# Fitting a helical minibinder to glycerate dehydrogenase

How does a small protein cover a broad hydrophobic surface while accommodating the charges in and around it? That is the problem at this site on a Synechococcus glycerate dehydrogenase, approached here with a two-helix, 63-residue minibinder. Nothing has been assayed: every structure and every effect on binding is a computed prediction.

Target sequence: MIEPEFDELEGQTLVVLGAGDIGRGVLTVGEAFGMHCIGLTSRSSTADLEAALRQADVLSLHAPLTPQTQHLINAQRLSWMKPTARLVNMARGALVQLEDLCAALRSGQLAGAALDVLPVEPPGSELQALLDTPNLLISPHMGWSSRQARSRLVQTMAGHLQAYVSAEAASA

Starting binder: MRSFRSRKRLRRYAILLIVFMIVKFVQAYIDNGGDDDEPPDFEAIIEEIRWSASQTIRIVLNR

Here is the predicted structure of the unmutated complex.
């Protein structure tokens, strides 16, 4: 029974914003794990975006950063999402209005987020406020060119999960 | 005795981690693919994700 965690993906709705090579690959793999996948493109209407965000259990961002996509995910768009939903952004940091995301996480409007990118890198004084935000995982951006990089990812993710479990125990 | 609520939260956090790994591995395979004319080996990508997620969970459960 080494795979009960993957059964939890089955039936979950994965919304992918951006249908380039990476976005399409994420949809393909998500479907292989039994997720219900919805892909959105620059041709998708605001109504399409709203309908998808209201269904999403996980939203993953793969759109390019343009004047039209800057802060695409903001307080209004976050308010469309289920309070149990989660956000993943590994594309460009400025796709998300970061202060709005942190407010949504603090208020329980969104259940969690994982970011591999920040709007400004290296981060300035705002980094401490990000680290203090509940249910926010910030991963260092790391290249994938070796077995050591994969091992570091596993150790990093284990560390984040262990910290989360420990924080839950302490708050009880 | 672990509470029912704590186990449910761990599973939901694991969902986020697994999707994060899906994105990481897909990006890595596309960015570091050999011949541009060949499609990504999604079977290999899926196996890497399964292994990495399982190892992450084993570390957390101290097994």
């Amino acid at each position: 029974m080494i795979e009960p965690e993957f059964d939890e993906l089955e039936g979950q709705t994965l919304v992918v914003l951006g249908a380039g090579d990476i976005g399409r690959g994420v949809l393909t793999v998500g479907e292989a794990f039994g997720m219900h996948c919805i892909g959105l493109t620059s041709r998708s209407s605001t109504a399409d975006l709203e309908a998808a965000l209201r269904q999403a259990d996980v939203l993953s961002l793969h759109a390019p950063l343009t004047p039209q996509t800057q802060h695409l995910i903001n307080a209004q768009r976050l308010s469309w999402m289920k309070p149990t939903a989660r956000l993943v952004n590994m594309a460009r940091g400025a796709l998300v209005q970061l202060e709005d995301l942190c407010a949504a996480l603090r208020s329980g409007q969104l259940a969690g987020a994982a970011l591999d990118v920040l709007p400004v890198e290296p981060p300035g004084s705002e980094l401490q406020a990000l680290l203090d935000t509940p249910n926010l995982l910030i991963s260092p951006h790391m290249g994938w060119s070796s077995r050591q990089a994969r091992s570091r990812l596993v150790q990093t993710m284990a560390g984040h999960l262990q910290a989360y479990v420990s924080a839950e125990a302490a708050s009880a | 005795m672990r509470s029912f609520r704590s186990r449910k939260r761990l599973r939901r956090y694991a969902i986020l981690l697994i999707v994060f790994m899906i994105v990481k591995f897909v990006q890595a395979y596309i960015d570091n693919g050999g011949d541009d004319d060949e499609p990504p080996d999604f079977e290999a990508i899926i196996e890497e994700i399964r292994w990495s997620a399982s190892q992450t969970i084993r570390i957390v459960l101290n097994r």

Each design is compared with the parent sequence, meaning the best binder so far.

## The first helix and its surroundings

Binder Tyr13 lies against target Leu161 and Tyr164, and binder Glu48 forms a salt bridge with target Arg150. Is Y13Q with E48D favourable or unfavourable for binding?

Result: Favourable, by prediction, and both mutations are kept. Gln13 retains those neighbours and adds a hydrogen bond to target His160, while Asp48 preserves the salt bridge. The added bond may help, though neither mutation is tested alone.

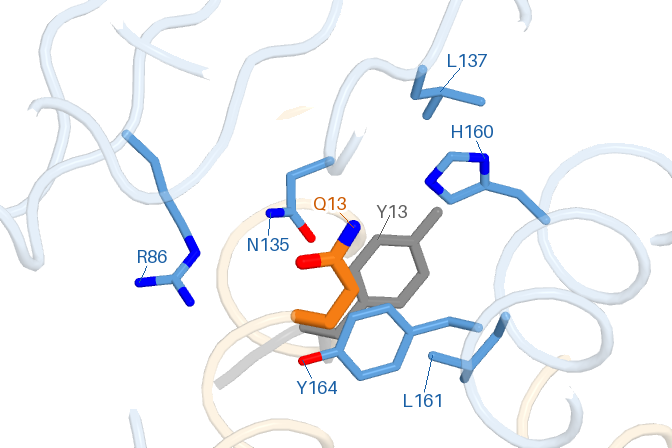
Y13Q beside target His160, Leu161 and Tyr164, with the old side chain gray, the new one orange and target residues blue. Dashes in these pictures mark polar contacts in a single prediction; the discussion ignores those that don't recur across predictions.

Binder Leu17 touches target Met157 and Leu161, binder Ile22 meets target Val26, Val29 and Phe33, and binder Asn32 meets target Trp144. Is the L17W, I22W, N32M variant worse at binding than the parent sequence?

Result: Yes, it is predicted to be far worse, with no reliable bound arrangement. Two tryptophans probably overcrowd the contact face.

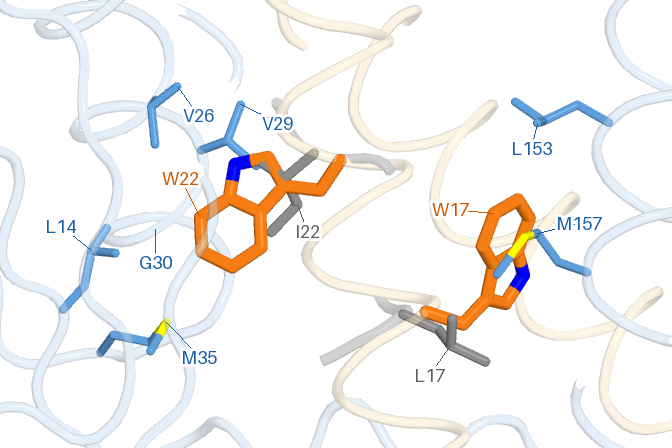
I22W and L17W near target Val26, Val29 and Met157.

On the binder, Phe42 covers target Gly25, Thr28 and Val29; Arg50 meets target Phe6 and Phe33; Val60 meets target Ala158, Leu161 and Gln162; and Arg63 grazes target Met1. Do F42M, R50M, V60G and R63G damage the interface?

Result: Yes, predicted binding suffers greatly. Met42 keeps only target Thr28, Met50 only target Phe33, and the glycines offer little contact. Thinner packing is a plausible cause.

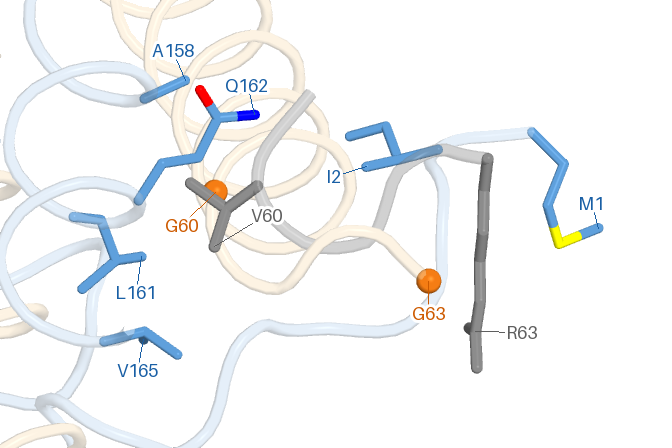
V60G and R63G near target Met1, Ala158, Leu161 and Gln162.

Binder Val23 nestles against target Val26, His62 and Met90. Binder Tyr29 touches target Trp144, binder Ile30 meets target Asp21 and Ile22, and binder Ile57 brushes target Ile2 and Leu161. Could V23T, Y29R, I30L and I57V give a tighter hold?

Result: No, a far looser hold is expected, and no dependable complex emerges. Threonine may bring a hydroxyl into a place that suits hydrocarbon.

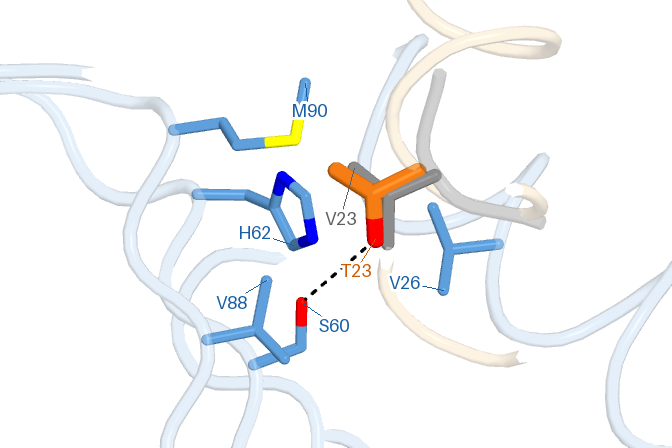
V23T among target Val26, His62 and Met90.

Binder Arg12 makes a backbone hydrogen bond with target Arg86, while binder Arg7 and Ile45 skim target Met1 and Val29, respectively. Would R7L, R12A and I45M, plus V23Q beside target Met90, improve on the parent sequence?

Result: No, this is a large predicted setback that leaves the binder's placement uncertain. Polarity at binder position 23 is again a suspect.

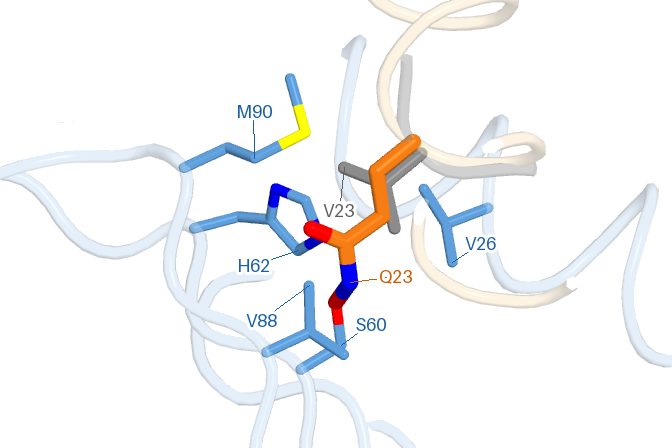
V23Q among target Val26, His62 and Met90.

Binder Val26 sits against target Ile22, Gly25, Val26 and Val29, and binder Ile59 contacts target Ala158 and Gln162. Are V26F and I59A favourable when joined by R12H and R50K, at the arginines facing target Arg86 and Phe33?

Result: No, strongly unfavourable in the prediction, which finds no convincing fit. A phenyl ring may be too large so close to the target helix.

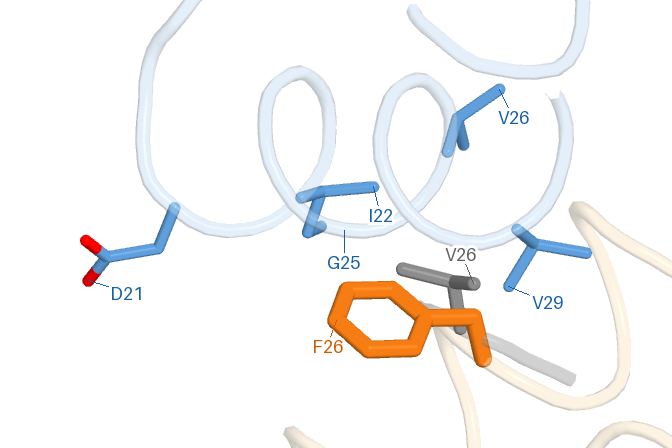
V26F facing target Ile22, Gly25, Val26 and Val29.

Binder Phe20 rests among target Met90, Ala114, Ser139 and Met157. Binder Asp48 pairs with target Arg150, binder Ser52 grazes target Val154, and binder Leu61 has no consistent partner. Does the F20L, D48N, S52D, L61I variant bind worse?

Result: Yes, far worse by prediction, without a trustworthy docked structure. Removing both a central ring and a salt-bridging charge could explain it.

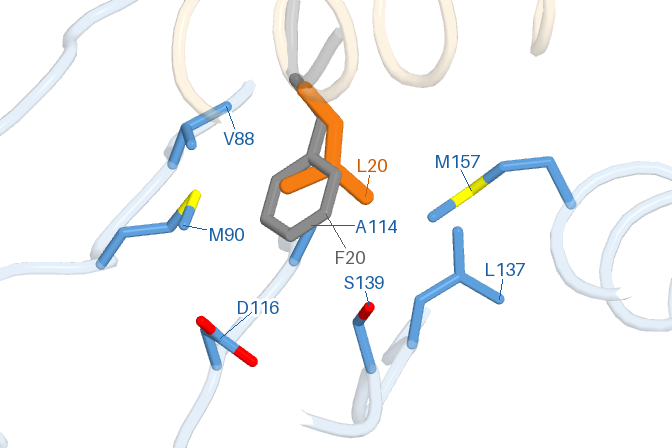
F20L among target Met90, Ala114, Ser139 and Met157.

Binder Arg11 pairs with target Glu8, and binder Leu16 lies on target Arg86 and Gly112 to Ala114. Do R11Y and L16W, with F20W and V26I at the packed positions just described, harm the interface?

Result: Yes, modelled binding suffers badly, and the binder has no settled position. Added bulk against the target's strands probably prevents the helix from seating.

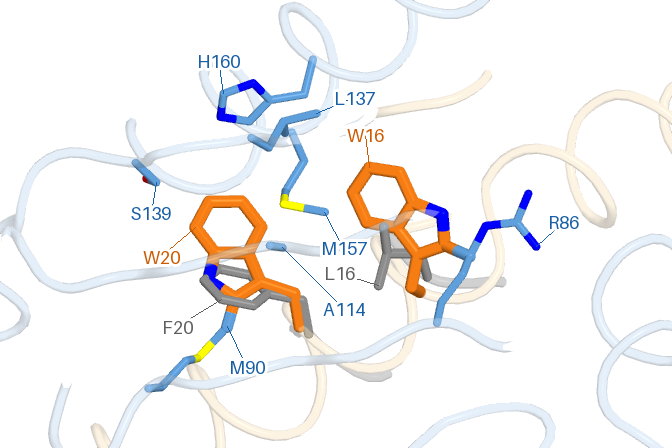
F20W and L16W near target Arg86, Met90 and Ala114.

## The flanks of the interface

Binder Phe25 touches target Trp144, Arg150 and Leu153, whereas binder Ile57 only just reaches target Ile2 and Leu161. Could F25M with I57V tighten the hold?

Result: No, the predicted hold is looser. Met25 keeps target Arg150 and Leu153 but misses Trp144, and Val57 only grazes target Phe6. The lost contact between aromatic rings may matter.

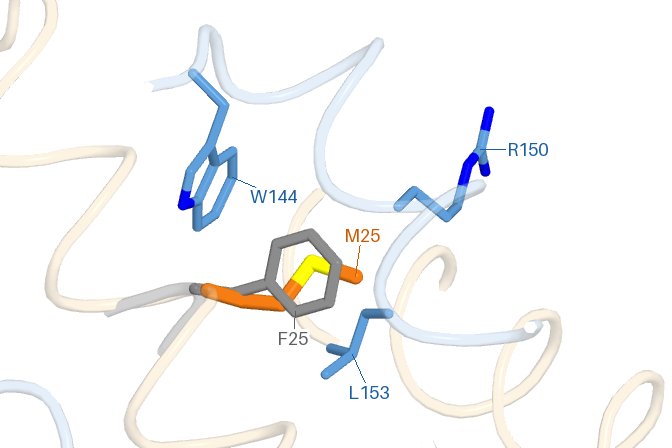
F25M beside target Trp144, Arg150 and Leu153.

On the binder, Arg7 skims target Met1, Arg9 bonds to target Tyr164 and Glu168, Leu10 meets target Leu161 and Val165, and Phe42 covers target Gly25, Thr28 and Val29. Would switching to R7W, R9H, L10I and F42Y improve the binder?

Result: Yes, a predicted improvement, and this becomes the parent sequence. Trp7 lies against target Glu5 and Glu8, hydrogen-bonding to the latter, and binder Trp51 gains target Arg150. Ile10 and Tyr42 keep their predecessors' partners. The gains may outweigh the bonds that His9 gives up.

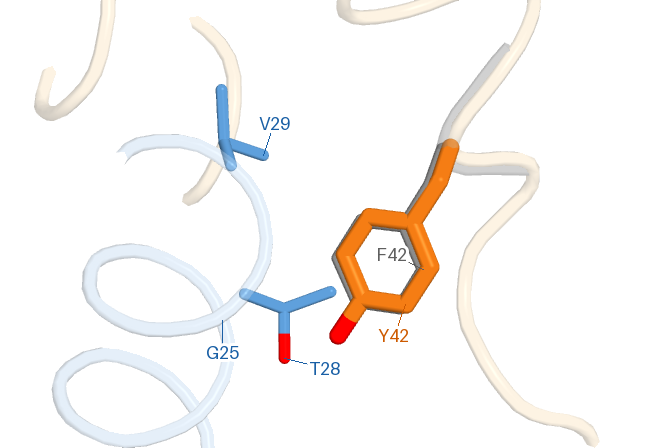
F42Y over target Gly25, Thr28 and Val29.

Binder Ala28 touches target Trp144, while binder Ile10 and Tyr42 make the contacts just described. Is the combination I10E, A28V and Y42V favourable or unfavourable?

Result: Very unfavourable, as computed, with no credible binding geometry. A charge beside target Leu161 and the loss of a covering ring are both plausible costs.

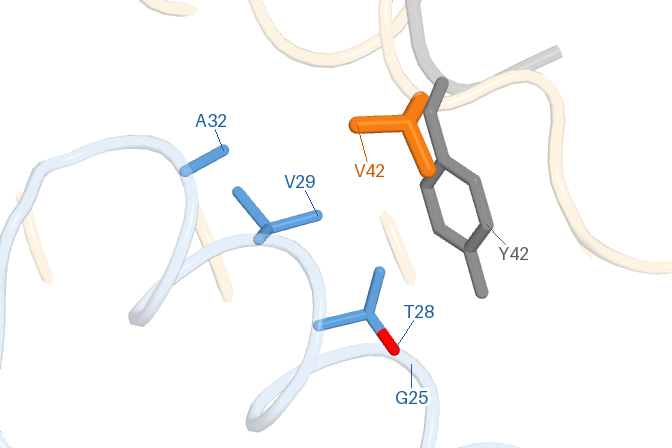
Y42V near target Gly25, Thr28 and Val29.

Binder Asn32 now brushes target Trp144, binder Trp51 meets target Arg150 and Val154, and binder Thr56 meets target Met157 and Ala158. Is the N32E, W51Y, T56A variant a worse binder?

Result: Yes, it is predicted to be worse. Glu32 reaches target Ser145 and Ser146, and Ala56 keeps both neighbours, but Tyr51 disengages and binder Trp7 leaves the target glutamates. Those losses probably dominate.

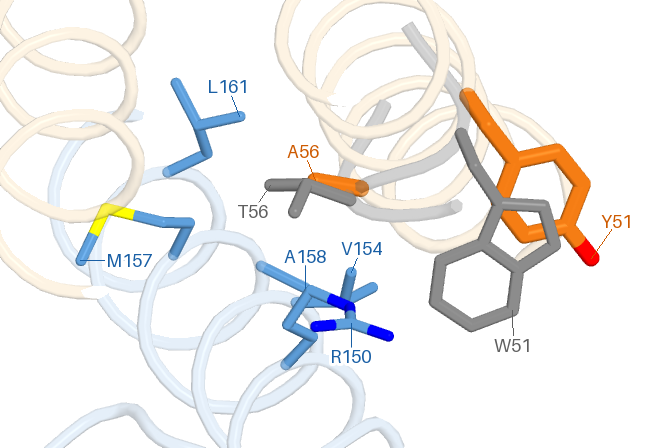
T56A and W51Y near target Arg150, Val154, Met157 and Ala158.

Binder Ile15 rests on target Glu8 and Leu9. Binder Arg12 now only grazes target Arg86, as binder Ser52 does target Arg150 and Val154. Do R12H, I15V and S52R damage the interface?

Result: Yes, binding is expected to suffer greatly. His12 bonds to target Arg86, Val15 adds target Gln12, and Arg52 leans on target Val154. However, binder Trp7 and Arg11 lose their bonds to target Glu8, which may explain part of the drop.

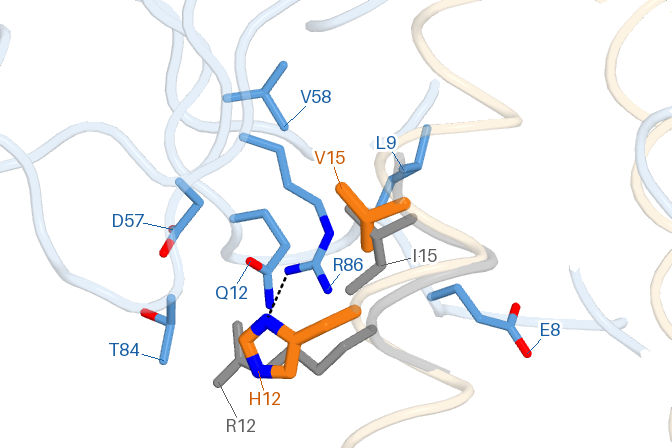
I15V and R12H near target Glu8, Leu9, Gln12 and Arg86.

## Around target Leu161 and Phe33

On the binder, Leu17 contacts target Met157 and Leu161, Ile45 skims target Val29, Arg50 meets target Phe6 and Phe33, and Ser54 touches target Ile2. Could L17A, I45M, R50N and S54D strengthen the hold?

Result: No, the modelled hold is far looser, and the bound structure is unresolved. Shortening binder Leu17 and Arg50 probably leaves hydrophobic surface uncovered.

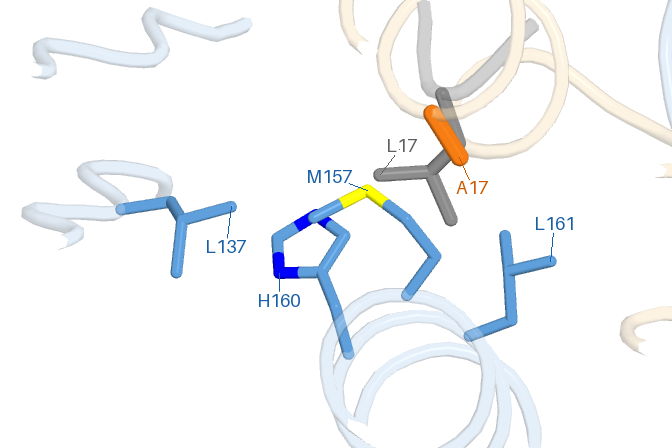
L17A beside target Met157 and Leu161.

Binder Ile10 spans target Leu161 and Val165, and binder Ile49 touches target Phe33. Would adopting I10V and I49L improve on the parent sequence?

Result: No, a major setback is predicted. Val10 loses target Leu161, Leu49 keeps target Phe33, and binder Trp7 loses its hydrogen bond to target Glu8. These small changes do not readily explain so large a fall.

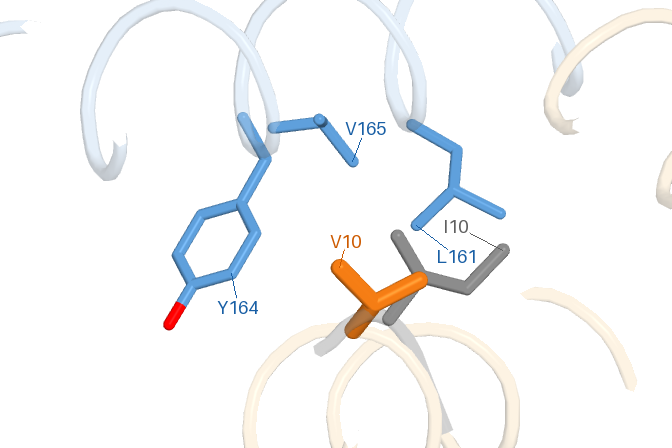
I10V near target Leu161, Tyr164 and Val165.

Binder Trp7 engages target Glu5 and Glu8, while binder Ile22 sits among target Val26, Val29 and Phe33. Is W7Y with I22Y favourable or unfavourable?

Result: Highly unfavourable, by prediction. Tyr7 has no lasting contact. Tyr22 keeps the same neighbours, but binder Ile15, Val19 and Val23 lose target Leu9, Met35 and His62, respectively, suggesting that the ring displaces the helix.

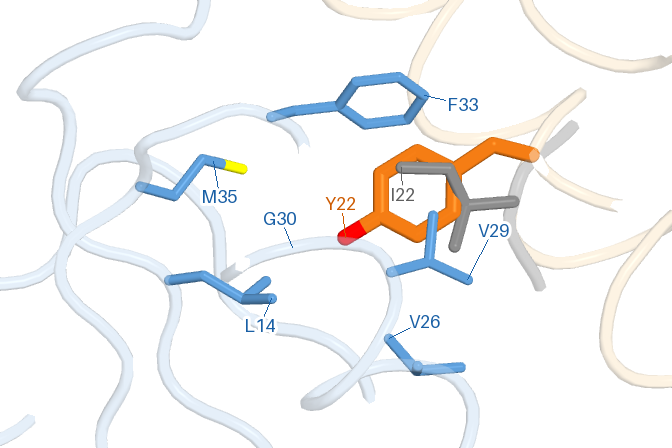
I22Y among target Val26, Val29, Phe33 and Met35.

Binder Ala14 scarcely reaches target Leu161, binder Ile46 touches target Phe33, and binder Ala53 touches target Phe6. Is the A14Q, I46V, A53T variant worse at binding than the parent sequence?

Result: No, it is predicted to be better, and all three mutations are kept. Gln14 hydrogen-bonds to the backbone of target Glu5, Val46 retains target Phe33, and Thr53 adds target Pro4. Binder Trp7 trades the target glutamates for target Ile2. Broader contact with the target's N-terminal segment may account for the gain.

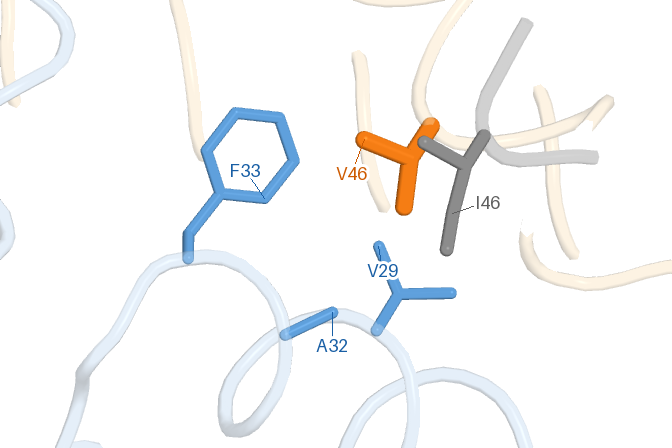
I46V beside target Val29, Ala32 and Phe33.

## What this target wants from a binder

The best design carries R7W, R9H, L10I, Y13Q, A14Q, F42Y, I46V, E48D and A53T, and is predicted to bind far better than the start.

Final binder: MRSFRSWKHIRRQQILLIVFMIVKFVQAYIDNGGDDDEPPDYEAIVEDIRWSTSQTIRIVLNR

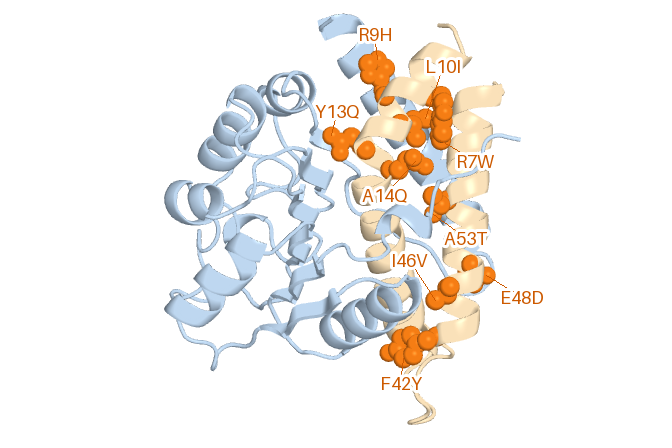
The final complex, with the target pale blue, the binder pale orange and side chains that differ from the start as orange spheres.

The predictions favour a closely sized hydrophobic face on the binder's first helix: Leu16 and Phe20 against the target's strands, followed by compact aliphatic residues at 22, 23 and 26. Binder Lys24 and Asp48 supply opposite charges for target Asp116 and Arg150.

Around that core, they favour aromatic rings at binder positions 7, 25, 42 and 51, isoleucine at 10, hydrogen-bonding glutamines at 13 and 14, and enough side chain at 50, 53 and 60 to reach the target.

Designs fare poorly in the predictions when they enlarge core residues, put polarity at binder positions 10 or 23, or trim packing side chains heavily. Because mutations always come in groups, each of these preferences remains an inference.